Mutating an antibody Fv against a SpoVG family protein

The target was a SpoVG family protein from Acidobacteriota: MQTTTQGDTLIVKISPNDAGNPPGKLADAELHFAEGPLSGLKMIGFAIWERRGGGGRNVTFPARQYSVNGERRSFALLRPIVDTNAQERVRDLILQAYAVHEAAL

The starting Fv, numbered sequentially along each chain, was: VH: QVQLVQSGAEVKKPGSSVKVSCKASGYIFTNHAIHWVRQAPGQGLEWMGEISLAFGSKDYNQRFKGRVTITADESTSTAYMELSSLRSEDTAVYYCARGGFSPVSPFDIWGQGTLVTVSS VL: DIVMTQTPLSLSVTPGQPASISCRSSQSLLYRKGINALHWYLQKPGQSPQLLIYEASKRFSGVPDRFSGSGSGTDFTLKISRVEAEDVGVYYCMQTFGAPITFGQGTKLEIK

Structure prediction before any mutation:
């Protein structure tokens, strides 16, 4: 959350894509860790995308590339251990931070 | 080498279903979308729908809603399009095509096409 | 649905002469930051469509510079400065501004 909320251990930093390239990318996002063993670190590589026809917004997570039998693959670096809703909570947090950023313009 | 390779031609009876496969290679499958487009003999191009693996979402042309199902298997980098309740008017070449990250991007790579013939 | 209208539907051109194809949309395709969600394809006989021009005016990799696109909003033009024998086929405009994605009817280009 890139907002005025106090006591947060996780801060969302929004970097708008003012140039408009690539088309449909609204912003880049980072997660900044304020407390705990990750304190002073950030996770980069999130992006916020507009959907076709104004159907909402999506977030792409940072991902690692790898090869299996010559086939290129990737998987998100921030993955659920058990709770499949865990990624959705992070997505919602990032989208909320973007909405706050957008309203302040 | 980026390519999309589709399954072979099929002959079907009216009322049946067909499932066409589209194997992707040479790029990261989950970072793109796969679109399905058909072309009846001597006719133009008609978009059927898409699966956006980057976003985990699907979208269908409402003209086909209820008859078309688009799926993907990430482990094999393969997309599928299934069209049910086939009619003779569904005789066409069916293409898969890759879309970019941007929702307004073009289709830059196309499969070779799969002829589906529905004969009564 | 966004209706895409191409004119002419058929062209017969002497080799070395220019050709021009028009595409008109039923609503503006102008997306954020001045980008038009309009793309041009060539389908050569017996082949899949291939991308020529994207975002109205950008030439795709490997496409000869005799192909150019222009226009904005609802009116778009594909131009071929000197038609060659390999340019024969059907040309389509496609919009990706809205769902469903739609194509023009196609313009068949033949050599005289």
């Amino acid at each position: 959350m890139q907002t005025t909320t106090q006591g947060d251990t996780l801060i969302v930093k929004i970097s708008p894509n003012d140039a408009g390239n690539p088309p449909g990318k609204l912003a880049d996002a980072e997660l900044h860790f304020a407390e705990g063993p990750l304190s002073g670190l950030k996770m980069i590589g999130f992006a916020i995308w507009e959907r076709r026809g104004g159907g909402g917004r999506n977030v792409t997570f940072p991902a690692r590339q790898y090869s299996v039998n010559g086939e290129r693959r990737s998987f998100a670096l921030l993955r659920p251990i058990v709770d499949t809703n865990a990624q959705e909570r992070v997505r919602d947090l990032i989208l909320q931070a973007y909405a706050v950023h957008e309203a302040a313009l | 080498q980026v390519q999309l390779v589709q399954s072979g031609a099929e002959v079907k009876k009216p009322g049946s279903s067909v499932k066409v496969s589209c194997k992707a290679s040479g790029y990261i499958f989950t970072n793109h979308a796969i679109h399905w487009v058909r072309q009846a003999p001597g006719q133009g191009l008609e978009w059927m729908g898409e699966i956006s693996l980057a976003f985990g979402s699907k979208d269908y042309n409402q003209r086909f809603k209820g008859r078309v199902t688009i799926t993907a298997d990430e482990s094999t980098s393969t997309a599928y399009m299934e069209l049910s309740s086939l009619r003779s008017e569904d005789t066409a070449v069916y293409y898969c095509a890759r879309g970019g990250f941007s929702p307004v991007s073009p289709f830059d790579i196309w499969g070779q096409g799969t002829l589906v013939t529905v004969s009564s | 649905d966004i209706v895409m209208t191409q004119t002419p539907l058929s062209l017969s051109v002497t080799p070395g002469q220019p050709a021009s194809i028009s595409c008109r949309s039923s609503q503006s395709l102008l997306y954020r930051k001045g980008i038009n969600a309009l793309h041009w394809y060539l389908q050569k006989p017996g082949q899949s469509p291939q991308l020529l021009i994207y975002e109205a005016s950008k030439r795709f990799s490997g496409v000869p510079d005799r192909f150019s696109g222009s226009g904005s909003g609802t009116d778009f033009t594909l131009k071929i400065s000197r038609v060659e024998a390999e340019d024969v086929g059907v040309y389509y405009c496609m919009q990706t501004f809205g769902a469903p994605i739609t194509f023009g009817q196609g313009t068949k280009l033949e050599i005289k």

All structures and binding effects described here came from modelling, and none was measured experimentally.

The first variant, heavy-chain Ser57 to Thr, was predicted to be tolerated, with little change. Serine in CDR-H2 had only grazed target Arg51, whereas threonine, with its extra methyl group, packed against it. The added contact brought no clear benefit, so the starting design remained the template for further mutation.

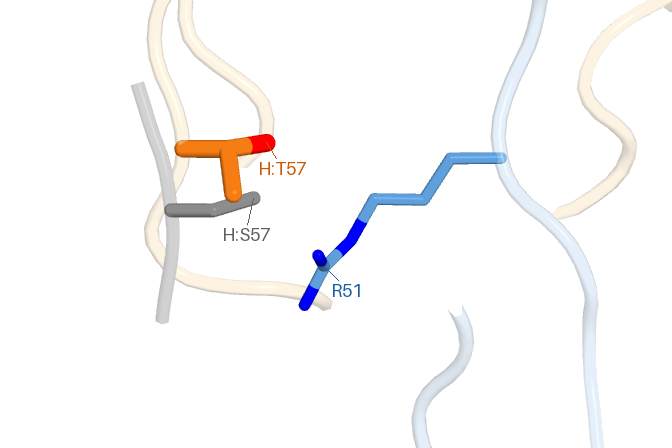
Heavy-chain Ser57 (gray) to Thr (orange) is shown beside target Arg51 (blue). These views use one predicted model apiece and draw its polar contacts as dashes; only those that persist from model to model count as bonds in the text.

Heavy-chain Val104 to Ile with light-chain Lys33 to Asn was predicted to be strongly advantageous, and this variant became the template. Isoleucine in CDR-H3 kept valine's packing on target Pro23. In CDR-L1, asparagine gave up lysine's hydrogen bond to the target Asp18 backbone and merely brushed target Ala19 and Gly20. The larger isoleucine may have covered the proline better, but the contacts did not explain the gain, and neither mutation was tested alone.

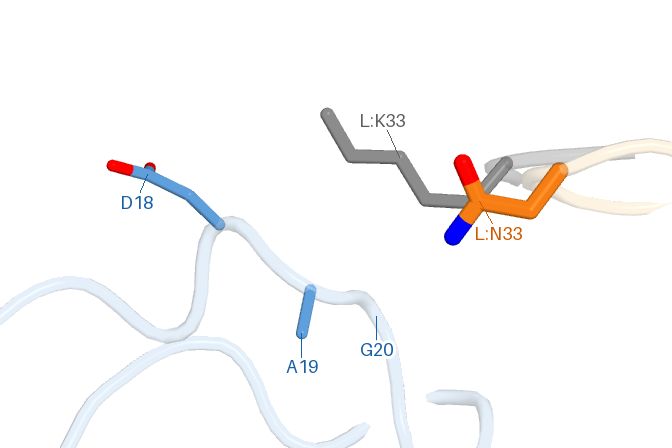
Light-chain Lys33 to Asn is shown with target Asp18, Ala19 and Gly20.

Pairing light-chain Arg32 to Lys with light-chain Gly98 to Asp was predicted to be damaging. Lysine preserved arginine's salt bridge to target Glu50, and the aspartate in CDR-L3 only skimmed target Arg52 and Gly53, leaving the cause unclear.

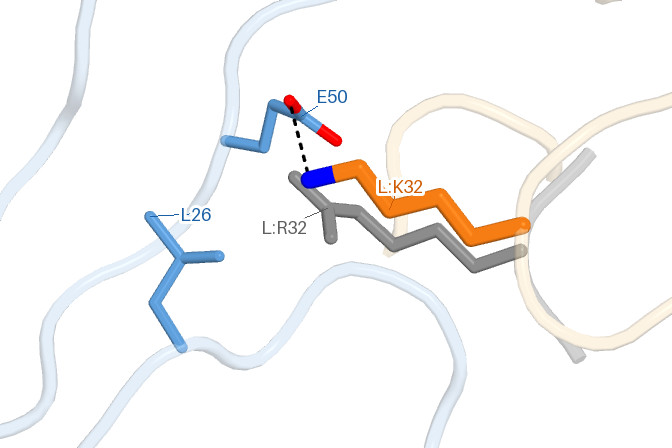
Light-chain Arg32 to Lys appears with target Leu26 and Glu50.

Light-chain Ala99 to Asp was predicted to be advantageous and joined the template. Alanine in CDR-L3 had hardly reached target Arg52, while aspartate packed against that loop residue and formed a salt bridge with it. Heavy-chain Asp59 also gained a salt bridge to target Arg51. Pairing acids with these arginines apparently outweighed the loss of backbone hydrogen bonds from heavy-chain Pro103 and light-chain Thr96 to target Arg52.

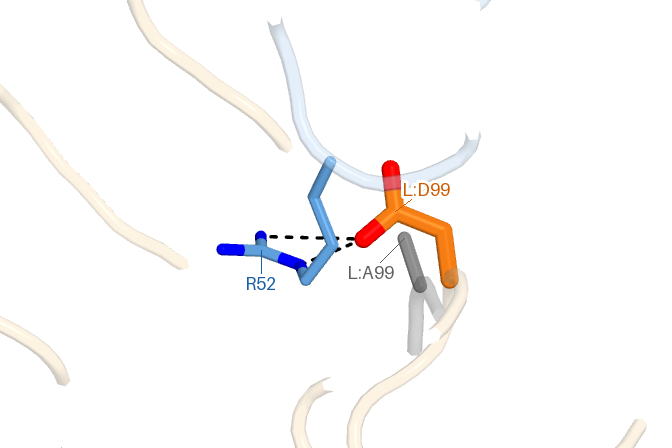
Light-chain Ala99 to Asp is drawn beside target Arg52.

A variant combining heavy-chain Phe55 to Leu, heavy-chain Ser102 to Tyr and light-chain Asp99 to Glu was predicted to be severely damaging. Leucine in CDR-H2 still met target Trp49 and Asn58 but lost target Val59 and Thr60. Tyrosine replaced serine's hydrogen bond to the target Pro23 backbone with packing. Glutamate lost the salt bridge to target Arg52, suggesting that side-chain length mattered as well as charge. Any of these losses could have contributed.

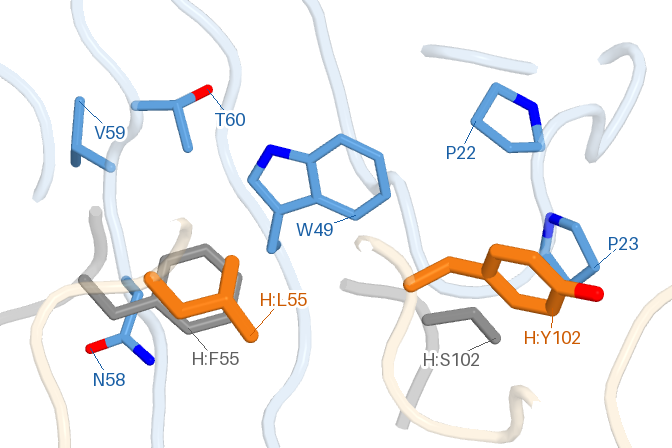
Heavy-chain Phe55 to Leu and Ser102 to Tyr appear with target Pro23, Trp49, Asn58, Val59 and Thr60.

On its own, light-chain Arg32 to Leu was predicted to be very damaging. The CDR-L1 salt bridge to target Glu50 disappeared, and leucine scarcely contacted the glutamate. This acidic spot probably needed a positive partner, which a hydrocarbon side chain could not supply.

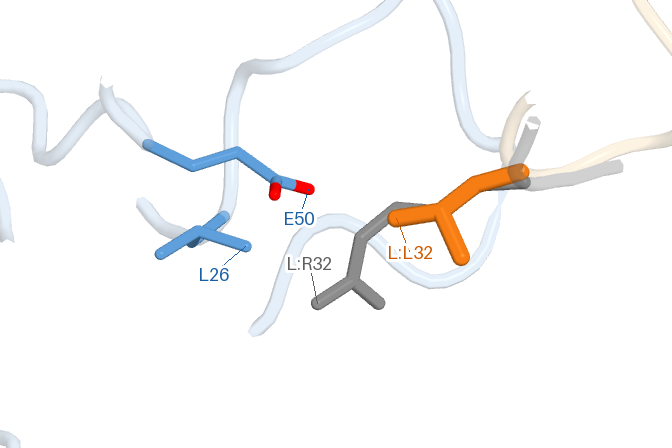
Light-chain Arg32 to Leu is shown with target Leu26 and Glu50.

Heavy-chain Asn31 to Ser together with light-chain Tyr31 to Ala was predicted to be strongly damaging. Neither new residue held a steady contact with the target. The asparagine had only grazed target Gln65 and Ser74, but the tyrosine had packed against target Pro23, Gly24 and Glu50 and hydrogen-bonded to that glutamate. Losing its ring and hydroxyl was therefore the likelier cause.

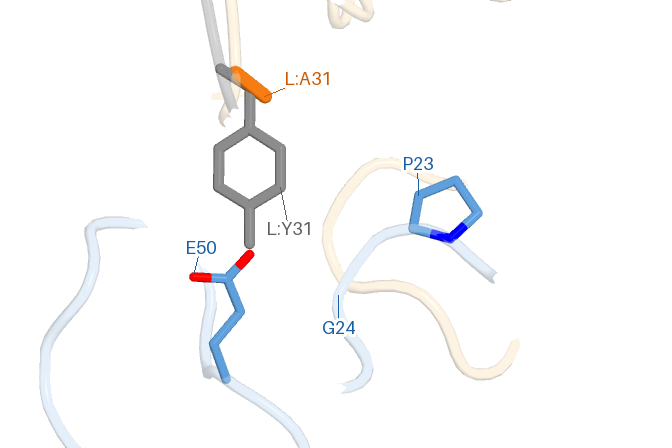
Light-chain Tyr31 to Ala appears with target Pro23, Gly24 and Glu50.

Changing heavy-chain Ile28 to Thr was predicted to be damaging. Isoleucine in CDR-H1 had lain across the target strand residues Gln65, Arg72, Arg73 and Ser74. Threonine hydrogen-bonded to target Gln65 but packed only on target Arg73 and Ser74. The new polar bond seemingly did not repay the lost coverage.

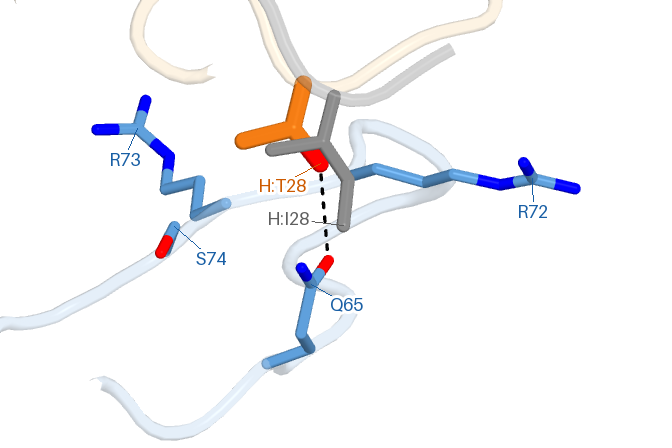
Heavy-chain Ile28 to Thr is drawn with target Gln65, Arg72, Arg73 and Ser74.

Taken together, heavy-chain Ile28 to Trp, heavy-chain Ser102 to Phe and light-chain Asp99 to Gln were predicted to be severely damaging. The complex could not be modelled reliably, so the new contacts were unknown. Chemically, tryptophan added bulk near target Arg73, phenylalanine lacked the hydroxyl that had bonded to target Pro23, and glutamine had no charge to offer target Arg52.

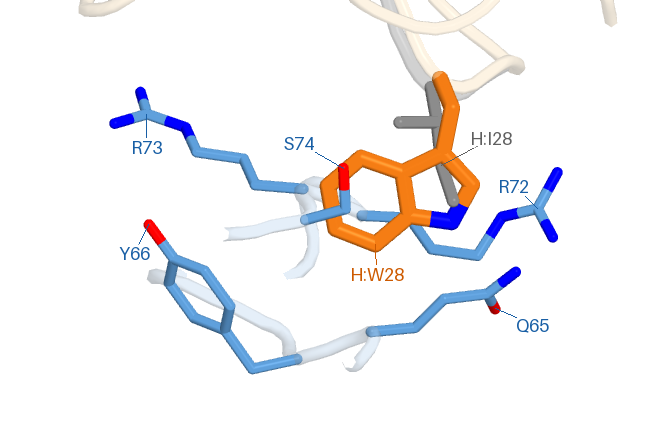
Heavy-chain Ile28 to Trp is overlaid on the template's pose with target Gln65, Tyr66, Arg72, Arg73 and Ser74.

Light-chain Tyr31 to His with light-chain Phe97 to Tyr was predicted to be very damaging. Histidine retained the hydrogen bond to target Glu50 but lost the packing on target Pro23 and Gly24. The new tyrosine kept phenylalanine's backbone hydrogen bond with target Gly53. The lost packing was a plausible cause, although the mutations were not separated.

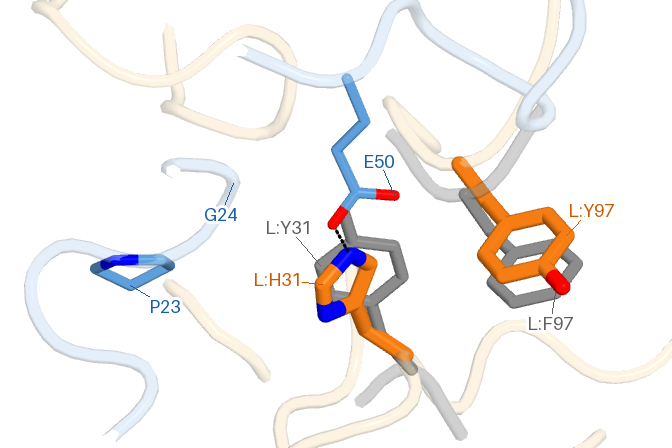
Light-chain Tyr31 to His and Phe97 to Tyr appear with target Pro23, Gly24 and Glu50.

When heavy-chain Ile28 to Leu accompanied light-chain Tyr31 to Trp, the predicted effect was strongly damaging. Leucine kept only target Ser74 among isoleucine's packing partners. Tryptophan rested on target Glu50 without the hydrogen bond and lost target Pro23 and Gly24. Both swaps stayed within a chemical family, suggesting that exact shape mattered at one or both sites.

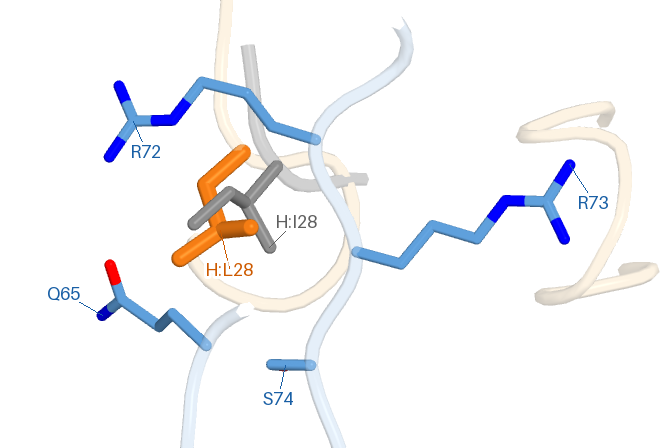
Heavy-chain Ile28 to Leu is shown with target Gln65, Arg72, Arg73 and Ser74.

Heavy-chain Phe55 to Trp, heavy-chain Asp59 to Trp and light-chain Arg32 to Tyr were jointly predicted to be severely damaging. Heavy-chain Trp55 spread onto target Glu50, Arg51 and Arg57 while leaving target Val59 and Thr60. The other mutations removed their own salt bridges to target Arg51 and Glu50, and light-chain Tyr31 lost its hydrogen bond. Broader aromatic contact and a new bridge from heavy-chain Glu50 to target Arg51 apparently could not compensate.

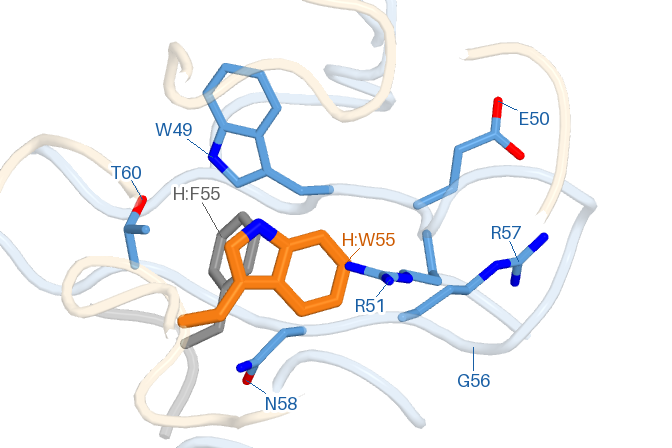
Heavy-chain Phe55 to Trp appears with target Trp49, Glu50, Arg51, Arg57, Asn58 and Thr60.

The variant carrying light-chain Phe97 to Tyr and Ile101 to Tyr was predicted to be very damaging. Light-chain Tyr97 lost the backbone hydrogen bond with target Gly53, while light-chain Tyr101 packed on target Arg52 as isoleucine had. The added bulk may have shifted CDR-L3.

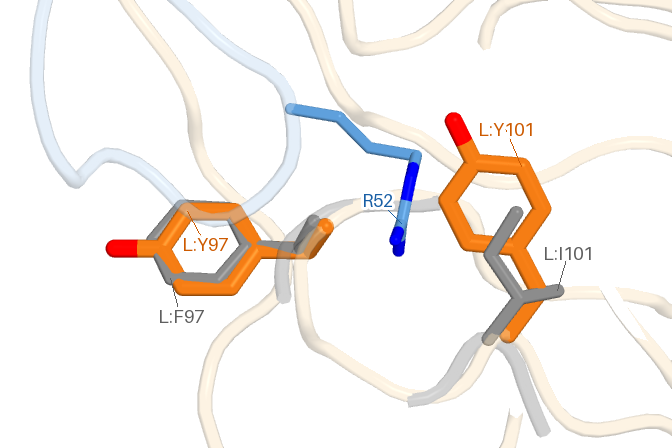
Light-chain Ile101 to Tyr and Phe97 to Tyr are drawn with target Arg52.

Heavy-chain Ser57 to Gly plus heavy-chain Ile104 to Leu was predicted to be strongly damaging. Glycine lost only a glancing contact with target Asn58, and leucine still packed on target Pro23. The harm may have been indirect, since heavy-chain Pro103 stopped packing on target Glu50 and Arg52, and heavy-chain Asp59 switched its salt bridge from target Arg51 to Arg52.

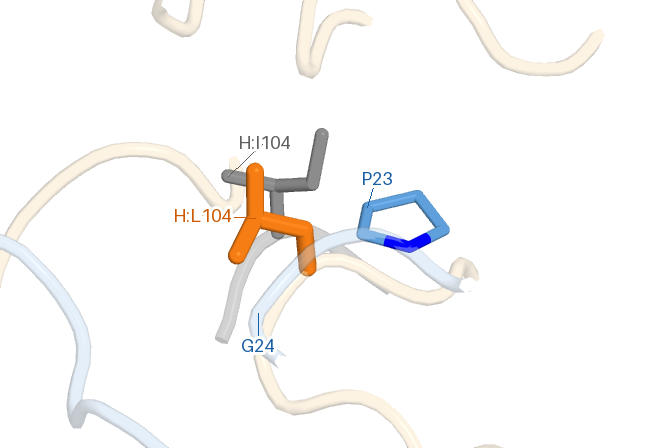
Heavy-chain Ile104 to Leu is shown with target Pro23 and Gly24.

The heavy-chain mutations His32 to Tyr, Ala33 to Ile and Phe101 to Leu were together predicted to be advantageous, and all entered the template. Neither CDR-H1 position touched the target steadily before or after. Leucine in CDR-H3 kept phenylalanine's packing on target Trp49 but lost target Thr60. These contacts did not account for the gain, and no single mutation could be credited.

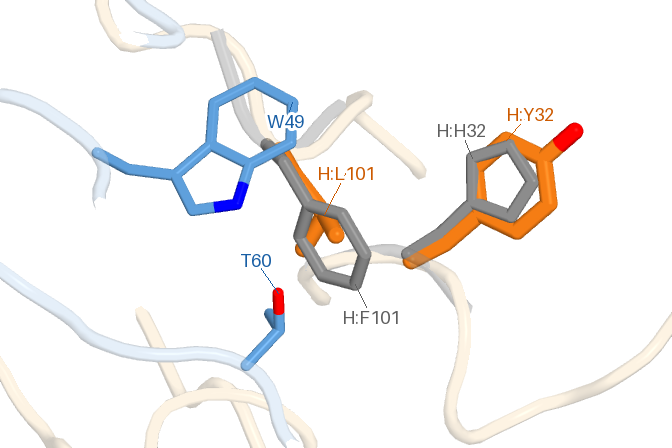
Heavy-chain Phe101 to Leu and His32 to Tyr appear with target Trp49 and Thr60.

Light-chain Ile35 to Leu was predicted to be tolerated but neutral, and the template stayed unchanged. Both isomers packed on target Pro23, so this CDR-L1 contact seemed insensitive to where the side chain branched.

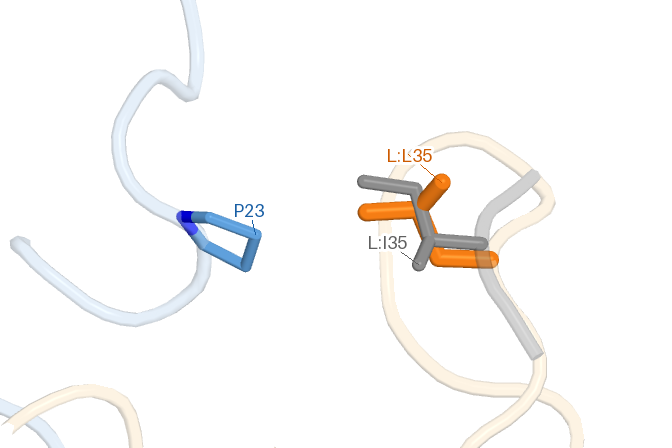
Light-chain Ile35 to Leu is drawn beside target Pro23.

For heavy-chain Ser102 to Arg with light-chain Arg32 to Ser, the predicted effect was severely damaging. The arginine lost the hydrogen bond to the target Pro23 backbone, and the serine lost the salt bridge to target Glu50. Neighbouring CDR-H3 residues also stopped packing on target Trp49, Arg52 and Pro23, perhaps because the long arginine displaced that loop.

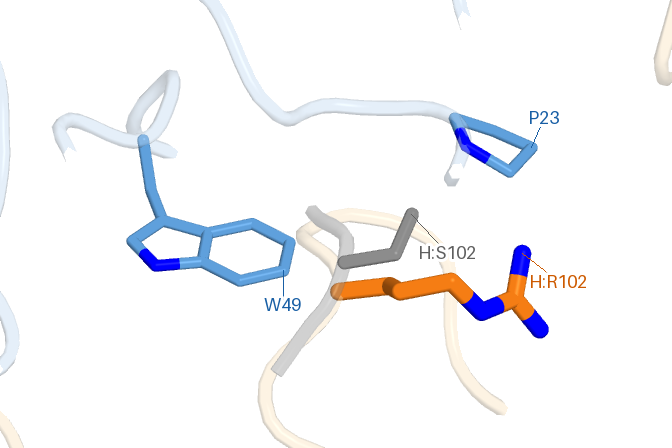
Heavy-chain Ser102 to Arg is shown with target Pro23 and Trp49.

The best design carried heavy-chain His32 to Tyr, Ala33 to Ile, Phe101 to Leu and Val104 to Ile, with light-chain Lys33 to Asn and Ala99 to Asp. This set was predicted to be strongly advantageous over the start, and its interface was modelled with confidence.

Its sequence was: VH: QVQLVQSGAEVKKPGSSVKVSCKASGYIFTNYIIHWVRQAPGQGLEWMGEISLAFGSKDYNQRFKGRVTITADESTSTAYMELSSLRSEDTAVYYCARGGLSPISPFDIWGQGTLVTVSS VL: DIVMTQTPLSLSVTPGQPASISCRSSQSLLYRNGINALHWYLQKPGQSPQLLIYEASKRFSGVPDRFSGSGSGTDFTLKISRVEAEDVGVYYCMQTFGDPITFGQGTKLEIK

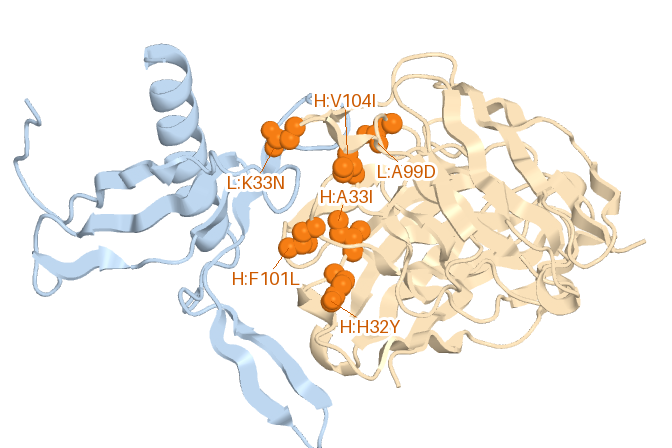
The final complex is shown with the target pale blue, the binder pale orange and the mutated side chains as orange spheres.

Overall, the predictions favored complementary charges along the target stretch from Glu50 to Arg52. Target Glu50 was best served by the positive light-chain Arg32 and the hydrogen-bonding light-chain Tyr31. Target Arg52 paired with heavy-chain Glu50 and the short acid light-chain Asp99, with packing from heavy-chain Pro103 and light-chain Ile101.

Around target Pro23, the predictions favored the ring of light-chain Tyr31, the small hydroxyl-bearing heavy-chain Ser102, heavy-chain Ile104, and either isoleucine or leucine at light-chain position 35. On the target strands, they favored heavy-chain Ile28 against target Gln65 and Arg72 through Ser74, and the hydrophobic heavy-chain Phe55 and Leu101 against target Trp49.

The clearest predicted changes to avoid were removing the charge of light-chain Arg32 and making heavy-chain Ile28 smaller and polar. Replacing light-chain Tyr31 or heavy-chain Phe55, enlarging heavy-chain Ser102 and placing tyrosine in CDR-L3 were also disfavored, although each was tested only alongside other mutations.